Engineer: How does a small protein grip a surface where charged side chains sit among exposed hydrophobic ones? The target is a glycosyl transferase from an unclassified Mesorhizobium, possibly one domain of it.

Target: MNCLVINLDRSVDRLAHITSEFAKIGVAFERVSAVDASHEFPLPASPHLTKSQIACSLSHRKCWQIIADGADQYGTVFEDDAVFSSDAGRFLSDYSWVPVDADIVKLETFFEKTRIGNRQIEIGNGYAVARLVGSHSGTAGYLISRSAARKLLHHTRRRISGVADHFLFDATCLTCILSRNYQLTPAICTQAQFVHLQSPLATLIQINAPHWTKGPIAKIRSEFMKAFGHCWNGTLWGTRKVGFITLGQLSPGPRNEFSACVCDAARPLLAGGATQGRTAPHSPQLPG

Starting minibinder: MTREEFIEVAKAYNDGRKAPLDEEDVEAIEDKLLDLDDRLEDGELTKEQFEKIKKQGKDYLDE

Structure prediction before any mutation:
């Protein structure tokens, strides 16, 4: 077992939150002290990164070091604002479900559309893993192999050249380009900021968005060529929104195979998880 | 760097895997390279950054 949680020493309320979440799913964790952006960094960094971005990347690097030095084939890394589904304990107590030679399995959803493999490896109880090919934001919850952790440590050994999620999930990084990445569907965690946005009203707004559409056709020449290139791989990949199940509710998606093109409606989340009143930072956009 | 050269970099990067690179791995790499080209065209990535990525890949082949 190797569940690591990144937490700043002064963030006692966030530590209490994540401790409660792990207790809810019956899984032990190891706290990893986050790198403080106000302190001197042990590695130089590219000048375009903020101190907060550098500290975040260094904090994940500490987790990669722990996993690389450990005896287990896999470890999981969480940020202290993660919220777990009730099923999360099954996947964090036993890693036998992980595809052979997987580098990274993304455990969280950011509730955005991404390209995911059409071939799914079913792992029971409505859960599957599929190749993650598109961008999918966030590093609040992922599984990583010991060998992948070593590769990321090597890649970052001289300086920090990007934000942590770029090394894992962005095609501008060699490590992501060459990585065998998967997405767990539905996700077993999300960020606390999105739990508060899953009110009935916020869910209705998300449901009405055209998120299952094929790429728009009325695009400029450049966008047309981009859509054409990705459509050539369309038999292997589909654009999907990754769901999240709370309190036993099933997230959108086919329960019985290939309800493809069925609405990806997310169920409302209950408000009971908001203990500290943390507010989502983004602006859901309708005035546009 | 050519597509074939990138596949050789992928093999070297993943040396010691129990399962060899399969068709899905190759297609995933190609899709990510298309995304990289889109970023170059859109200005999110400079030509210098793009060439640095290609040099990093070539350097893996020389190790």

Analyst: It must repay the cost of displacing water from polar groups. Every structure and verdict here comes from prediction, not from measured binding. Binder residues run up to 63; the target residues we discuss start at 100.

Engineer: Take A19L, D25L and Q56R. Loop residue A19 hydrogen-bonds to D101 through its backbone, D25 on helix 2 pairs with R131 and R180, and Q56 on helix 3 grazes H155 and L174.

Analyst: The design scores below the start, which remains the incumbent. No reliable pose emerges, perhaps because leucine cannot replace D25's salt bridges.

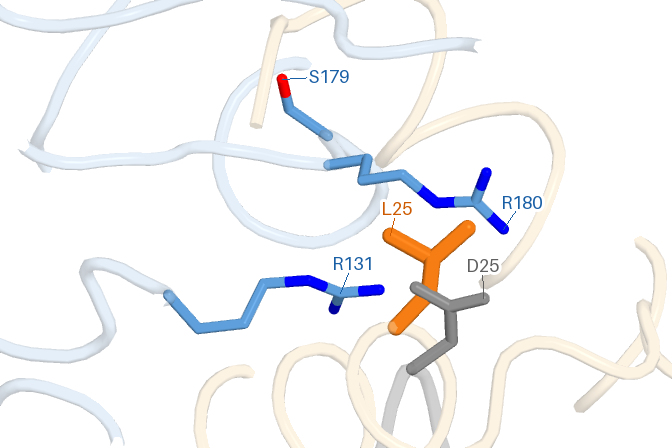
D25L overlaid on the earlier pose, with the old side chain gray, the new orange, and target R131, S179 and R180 blue. The close-ups each come from a single predicted structure, whose polar contacts are dashed; a bond that most other predictions lack is treated as absent in the text.

Engineer: What about N14H? On helix 1, N14 only brushes D103, K151 and L178.

Analyst: The predicted effect is strongly positive, making this the incumbent. H14 hydrogen-bonds to L178's backbone and rests against R180, while A19 gains a backbone bond to R180. The ring probably helps seat the neighboring loop.

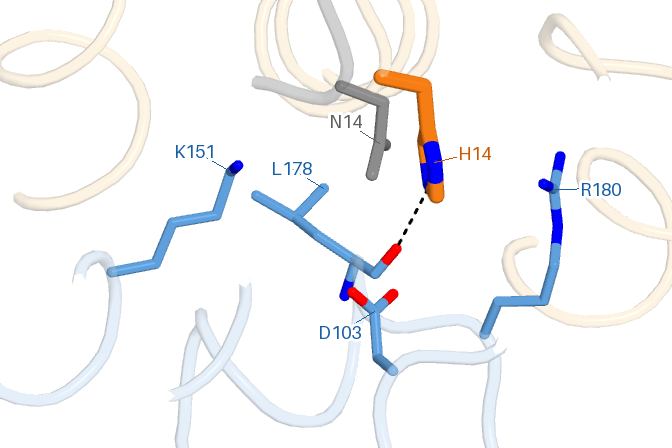
N14H beside target D103, K151, L178 and R180.

Engineer: And E24I, A28K and K32R on helix 2? E24 pairs with R119, A28 touches W237, and K32 lies against V133, A171 and I177, bonding to C176's backbone.

Analyst: That scores far below the incumbent. The binder shifts: I24 loses steady contact, K28 grazes D101, and R32 approaches R131 and R180. Adding positive charge near these arginines plausibly causes repulsion.

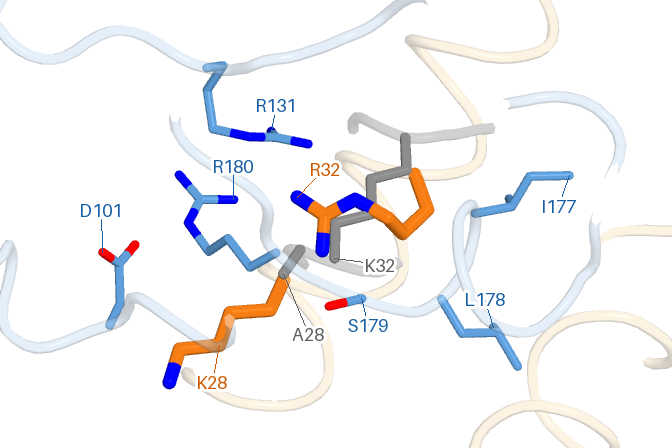
K32R and A28K in the new pose, with target D101, R131, I177 and R180.

Engineer: A19V alone? The alanine's backbone bonds to D101 and R180.

Analyst: It is predicted to be harmless, without a gain, so A19 stays. Valine keeps both bonds and, along with K18, reaches V100, which apparently adds little.

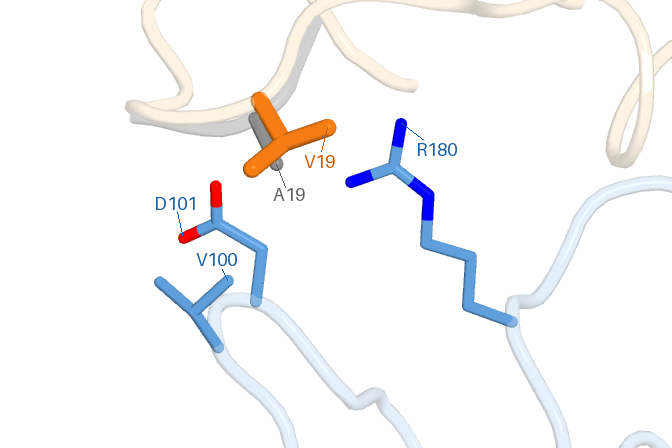
A19V with target V100, D101 and R180.

Engineer: Q56E? In the incumbent, Q56 leans on H155 and L174.

Analyst: It is predicted to be very harmful, leaving no dependable pose. A charge against L174 may be costly to desolvate when packed this closely.

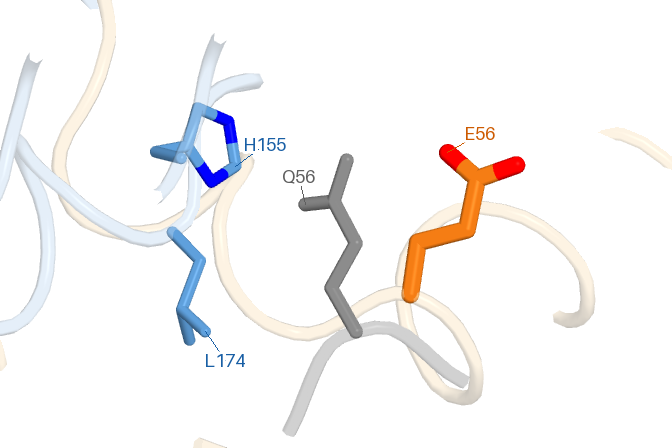
Q56E overlaid on the earlier pose near target H155 and L174.

Engineer: Suppose A19V and K32R come with D59E. A19 holds D101 and R180, K32 bonds to C176, and D59 on helix 3 has no stable partner.

Analyst: This scores above the incumbent and replaces it. R32 hydrogen-bonds to the backbones of L132, V133, C176, I177 and S179; V19 contacts V100 and R180; E59 pairs with R157. Arginine's broad array of donors suits backbone carbonyls, and glutamate reaches farther than aspartate, but neither edit's contribution is isolated.

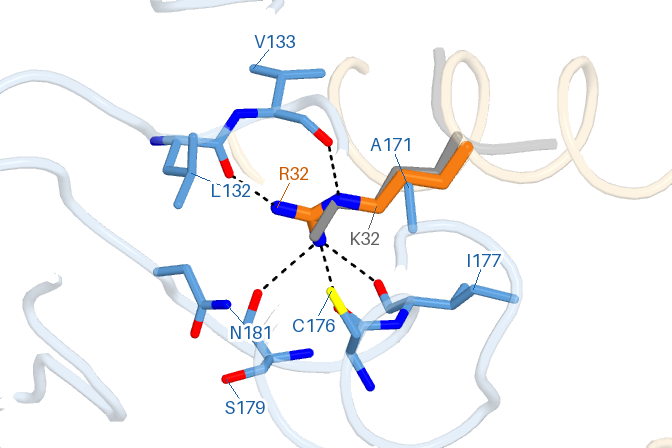
K32R among target L132, V133, C176, I177 and S179.

Engineer: How about A28I, L34D and Q56E? A28 now touches V133, L34 on helix 2 has no steady contact, and Q56 merely skims H155 and L174.

Analyst: The predicted effect is neutral, so the incumbent stands. I28 fits against R131, V133 and W237, while D34 stays free. E56 also only skims its neighbors, which may explain why it is tolerated here, though the other edits could compensate.

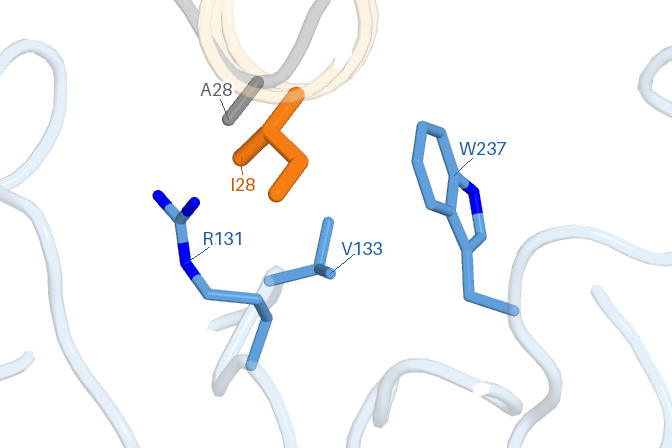
A28I with target R131, V133 and W237.

Engineer: E27L, R32E and E59K? E27 on helix 2 lies against L236 and W237, R32 holds its backbone network, and E59 pairs with R157.

Analyst: The predicted effect is strongly negative, with no credible pose. The charge reversals likely set an acid against carbonyl oxygens and a lysine against R157.

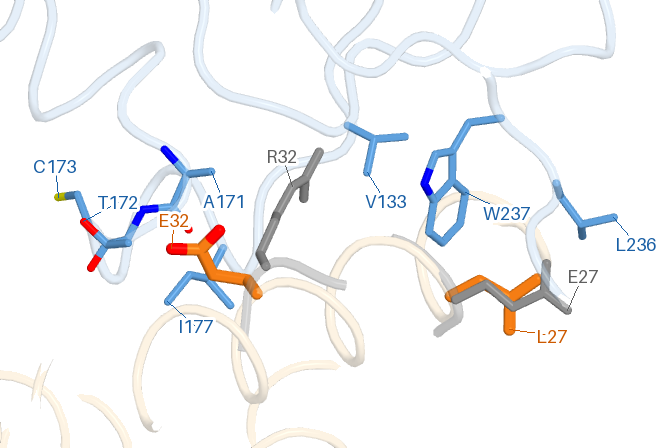
R32E and E27L overlaid on the earlier pose near target V133, I177, L236 and W237.

Engineer: Consider E27K, D31N and R32K. Between E27's hydrophobic contacts and R32's network, D31 pairs with R115 and touches V133 and W237.

Analyst: Together they are predicted to be harmful. K27 retains only L236, N31 trades the salt bridge for a hydrogen bond, and K32 bonds only to C176 and S179. Weaker polar anchoring is the likely cost.

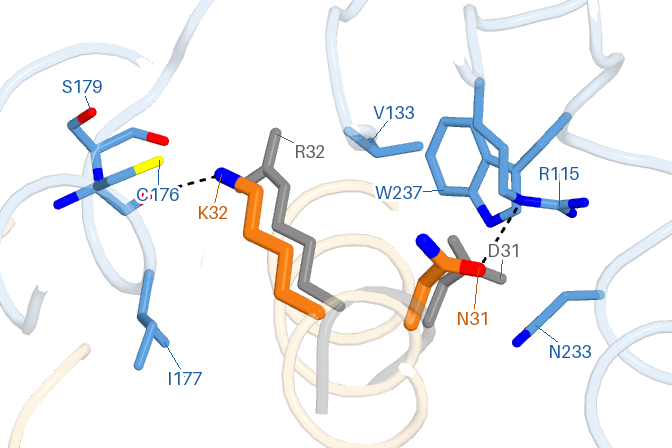
R32K and D31N with target R115, C176, S179 and W237.

Engineer: H14N, V19L and R32K? H14 bonds to L178, V19 sits against V100 and R180, and R32 ties backbone segments together.

Analyst: The design scores far below the incumbent and cannot be placed confidently. Undoing the helpful histidine edit probably contributes.

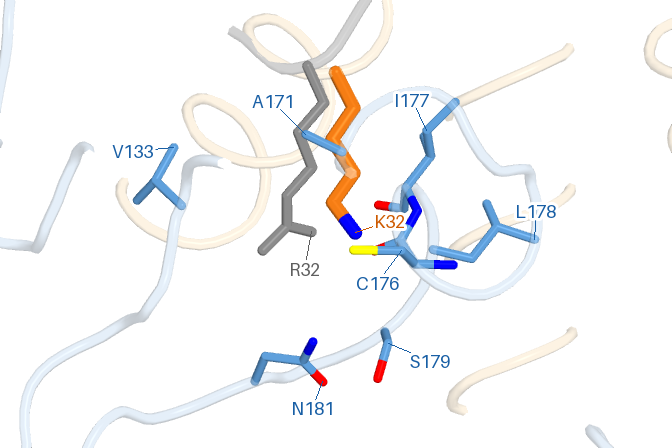
R32K overlaid on the earlier pose near target V133, C176, I177 and S179.

Engineer: What of E24M, D31W and I53Y? E24 pairs with R119 and R131, D31 with R115, and I53 on helix 3 touches L174.

Analyst: They are predicted to be very harmful. The pose is unresolved; lost salt bridges and added bulk are both plausible causes.

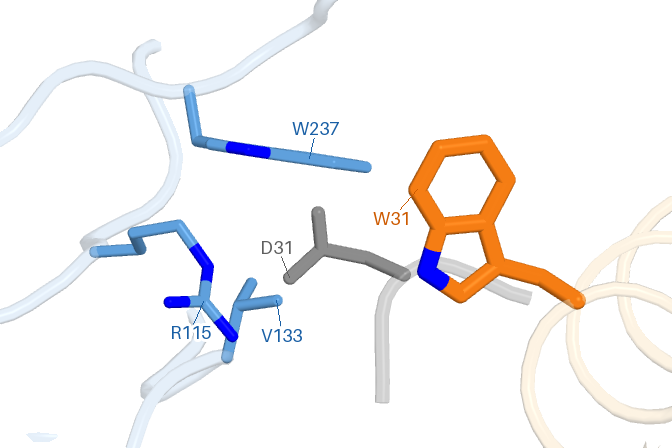
D31W overlaid on the earlier pose near target R115, V133 and W237.

Engineer: V19N, P20L and E27I? Loop residues V19 and P20 make backbone bonds to R180, and E27 meets L236 and W237.

Analyst: The predicted effect is large and negative. The binder moves, and N19 and L20 disengage, although I27 keeps both neighbors. Replacing valine and proline may loosen the loop's shape.

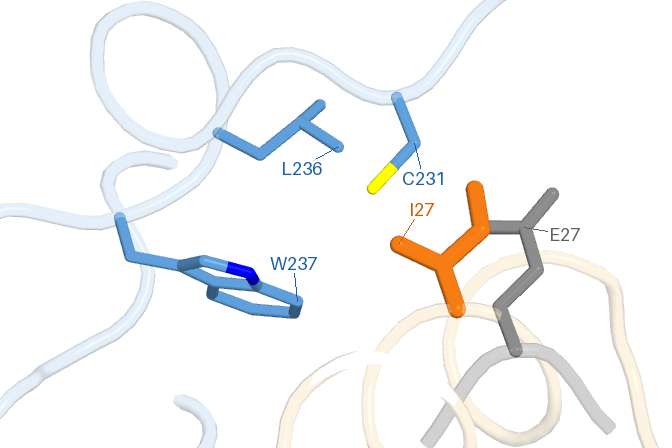
E27I with target C231, L236 and W237.

Engineer: V9W, V19K and R32S? V9 on helix 1 touches L178, V19 contacts V100 and R180, and R32 reaches the target's backbone.

Analyst: This lands far below the incumbent, without a trustworthy pose. Serine is probably too short for the network, lysine may repel R180, and tryptophan may crowd L178.

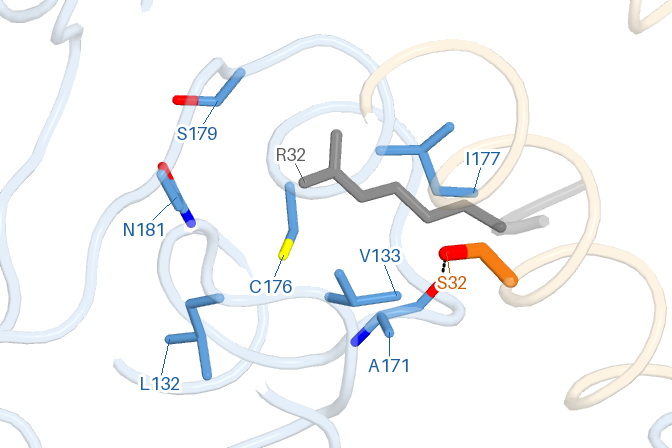
R32S with target L132, V133, C176, I177 and S179.

Engineer: And K18N, V19H and D35Q? K18 and V19 both touch V100, while D35 on helix 2 pairs with R115.

Analyst: The predicted effect is negative. The loop's backbone bonds survive, but N18 leaves V100, H19 no longer rests against R180, and Q35 only grazes R115. Lost packing or the missing salt bridge could be responsible.

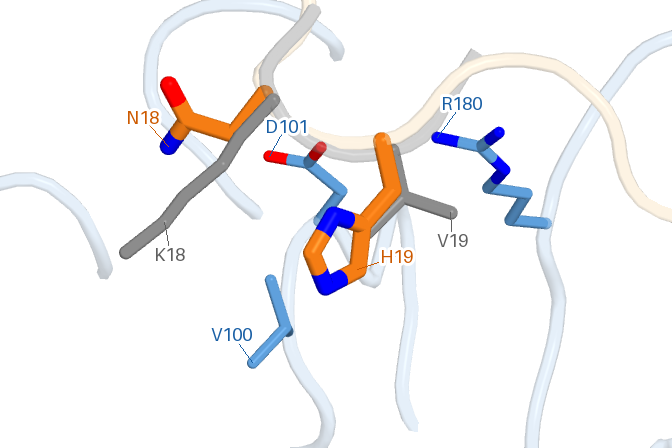
V19H and K18N with target V100, D101 and R180.

Engineer: H14Q, L21D and D31F? H14 engages L178 and R180, L21 in the loop brushes R180, and D31 pairs with R115.

Analyst: That combination is predicted to be very harmful. No clear pose remains, possibly because anchors on two helices change at once.

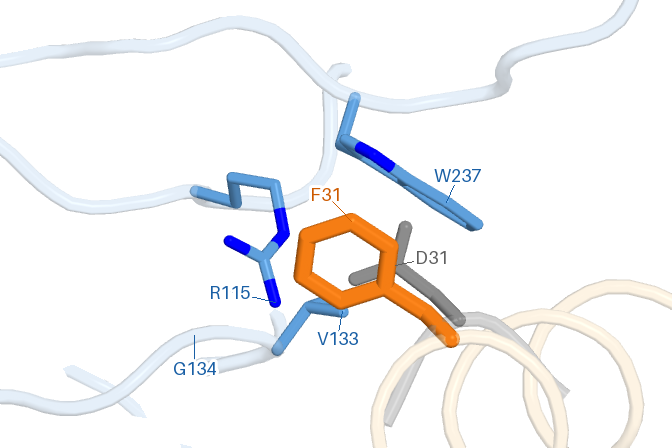
D31F overlaid on the earlier pose near target R115, V133 and W237.

Engineer: A28V, D31Q and R32W? All three old residues touch V133, alongside D31's salt bridge and R32's hydrogen bonds.

Analyst: It scores far below the incumbent, and its placement is uncertain. Since position 28 accommodates isoleucine in another design, the other two edits seem likelier causes.

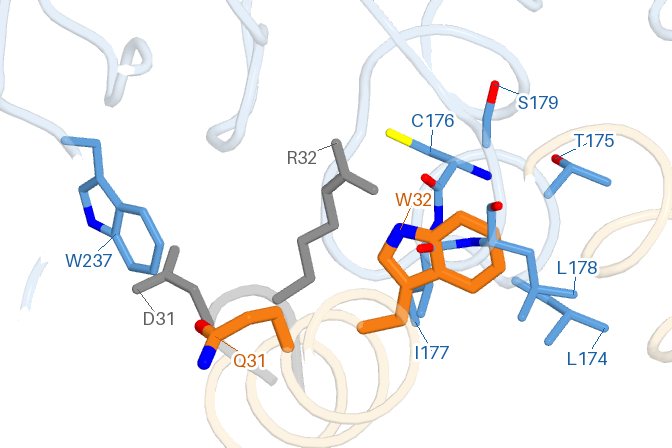
R32W and D31Q overlaid on the earlier pose near target C176, I177, S179 and W237.

Engineer: V19W, E24W and E27W? V19 contacts V100 and R180, E24 pairs with R119 and R131, and E27 meets L236 and W237.

Analyst: The predicted effect is strongly negative. W24 spreads across G117, R131, L236 and W237, but W19 touches only D101 and W27 only L236. The new packing apparently cannot repay the lost loop bonds and salt bridges.

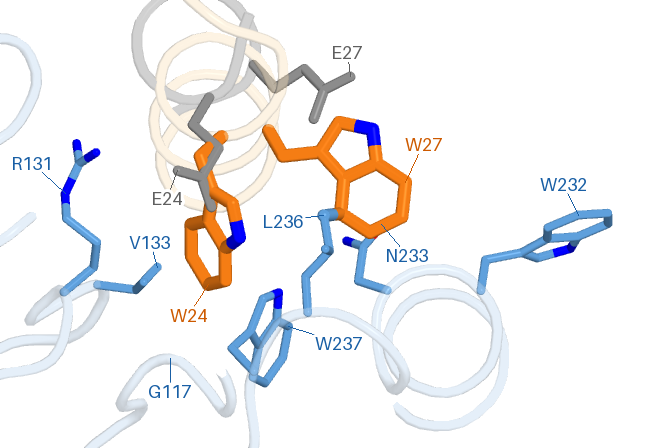
E24W and E27W with target G117, R131, L236 and W237.

Engineer: Which design comes out best overall?

Analyst: The one carrying N14H, A19V, K32R and D59E, which scores far above the start and has a confidently predicted interface.

Its sequence: MTREEFIEVAKAYHDGRKVPLDEEDVEAIEDRLLDLDDRLEDGELTKEQFEKIKKQGKEYLDE

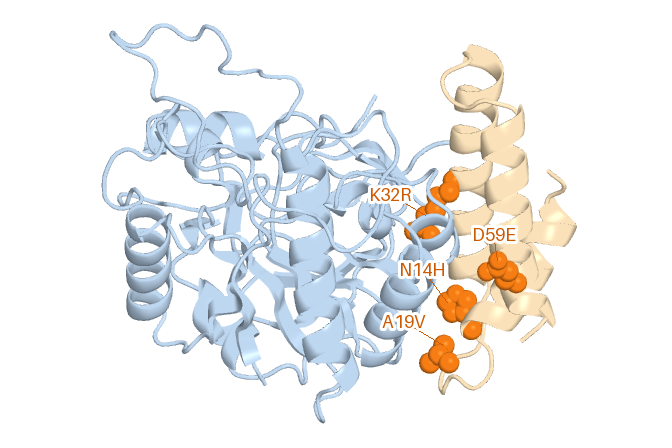
The final complex, target pale blue and binder pale orange, with side chains changed from the start as orange spheres.

Engineer: What does this target want from a binder?

Analyst: The predictions favor hydrogen bonds to the target's backbone, from histidine at 14, the clearest single gain, and arginine at 32, supported only by combined edits. They favor a small residue at 19, beside P20, with the loop's backbone meeting D101 and R180. Acids at 24, 25, 31, 35 and 59 complement target arginines, while V9, Y13, I29, L33 and I53 cover the hydrophobic patch of L174, I177 and L178.

They disfavor combinations that strip those acids, put bulky residues at 19 or 31, or replace H14 or R32. Extra hydrophobic contact is not predicted to make up for losing those polar anchors.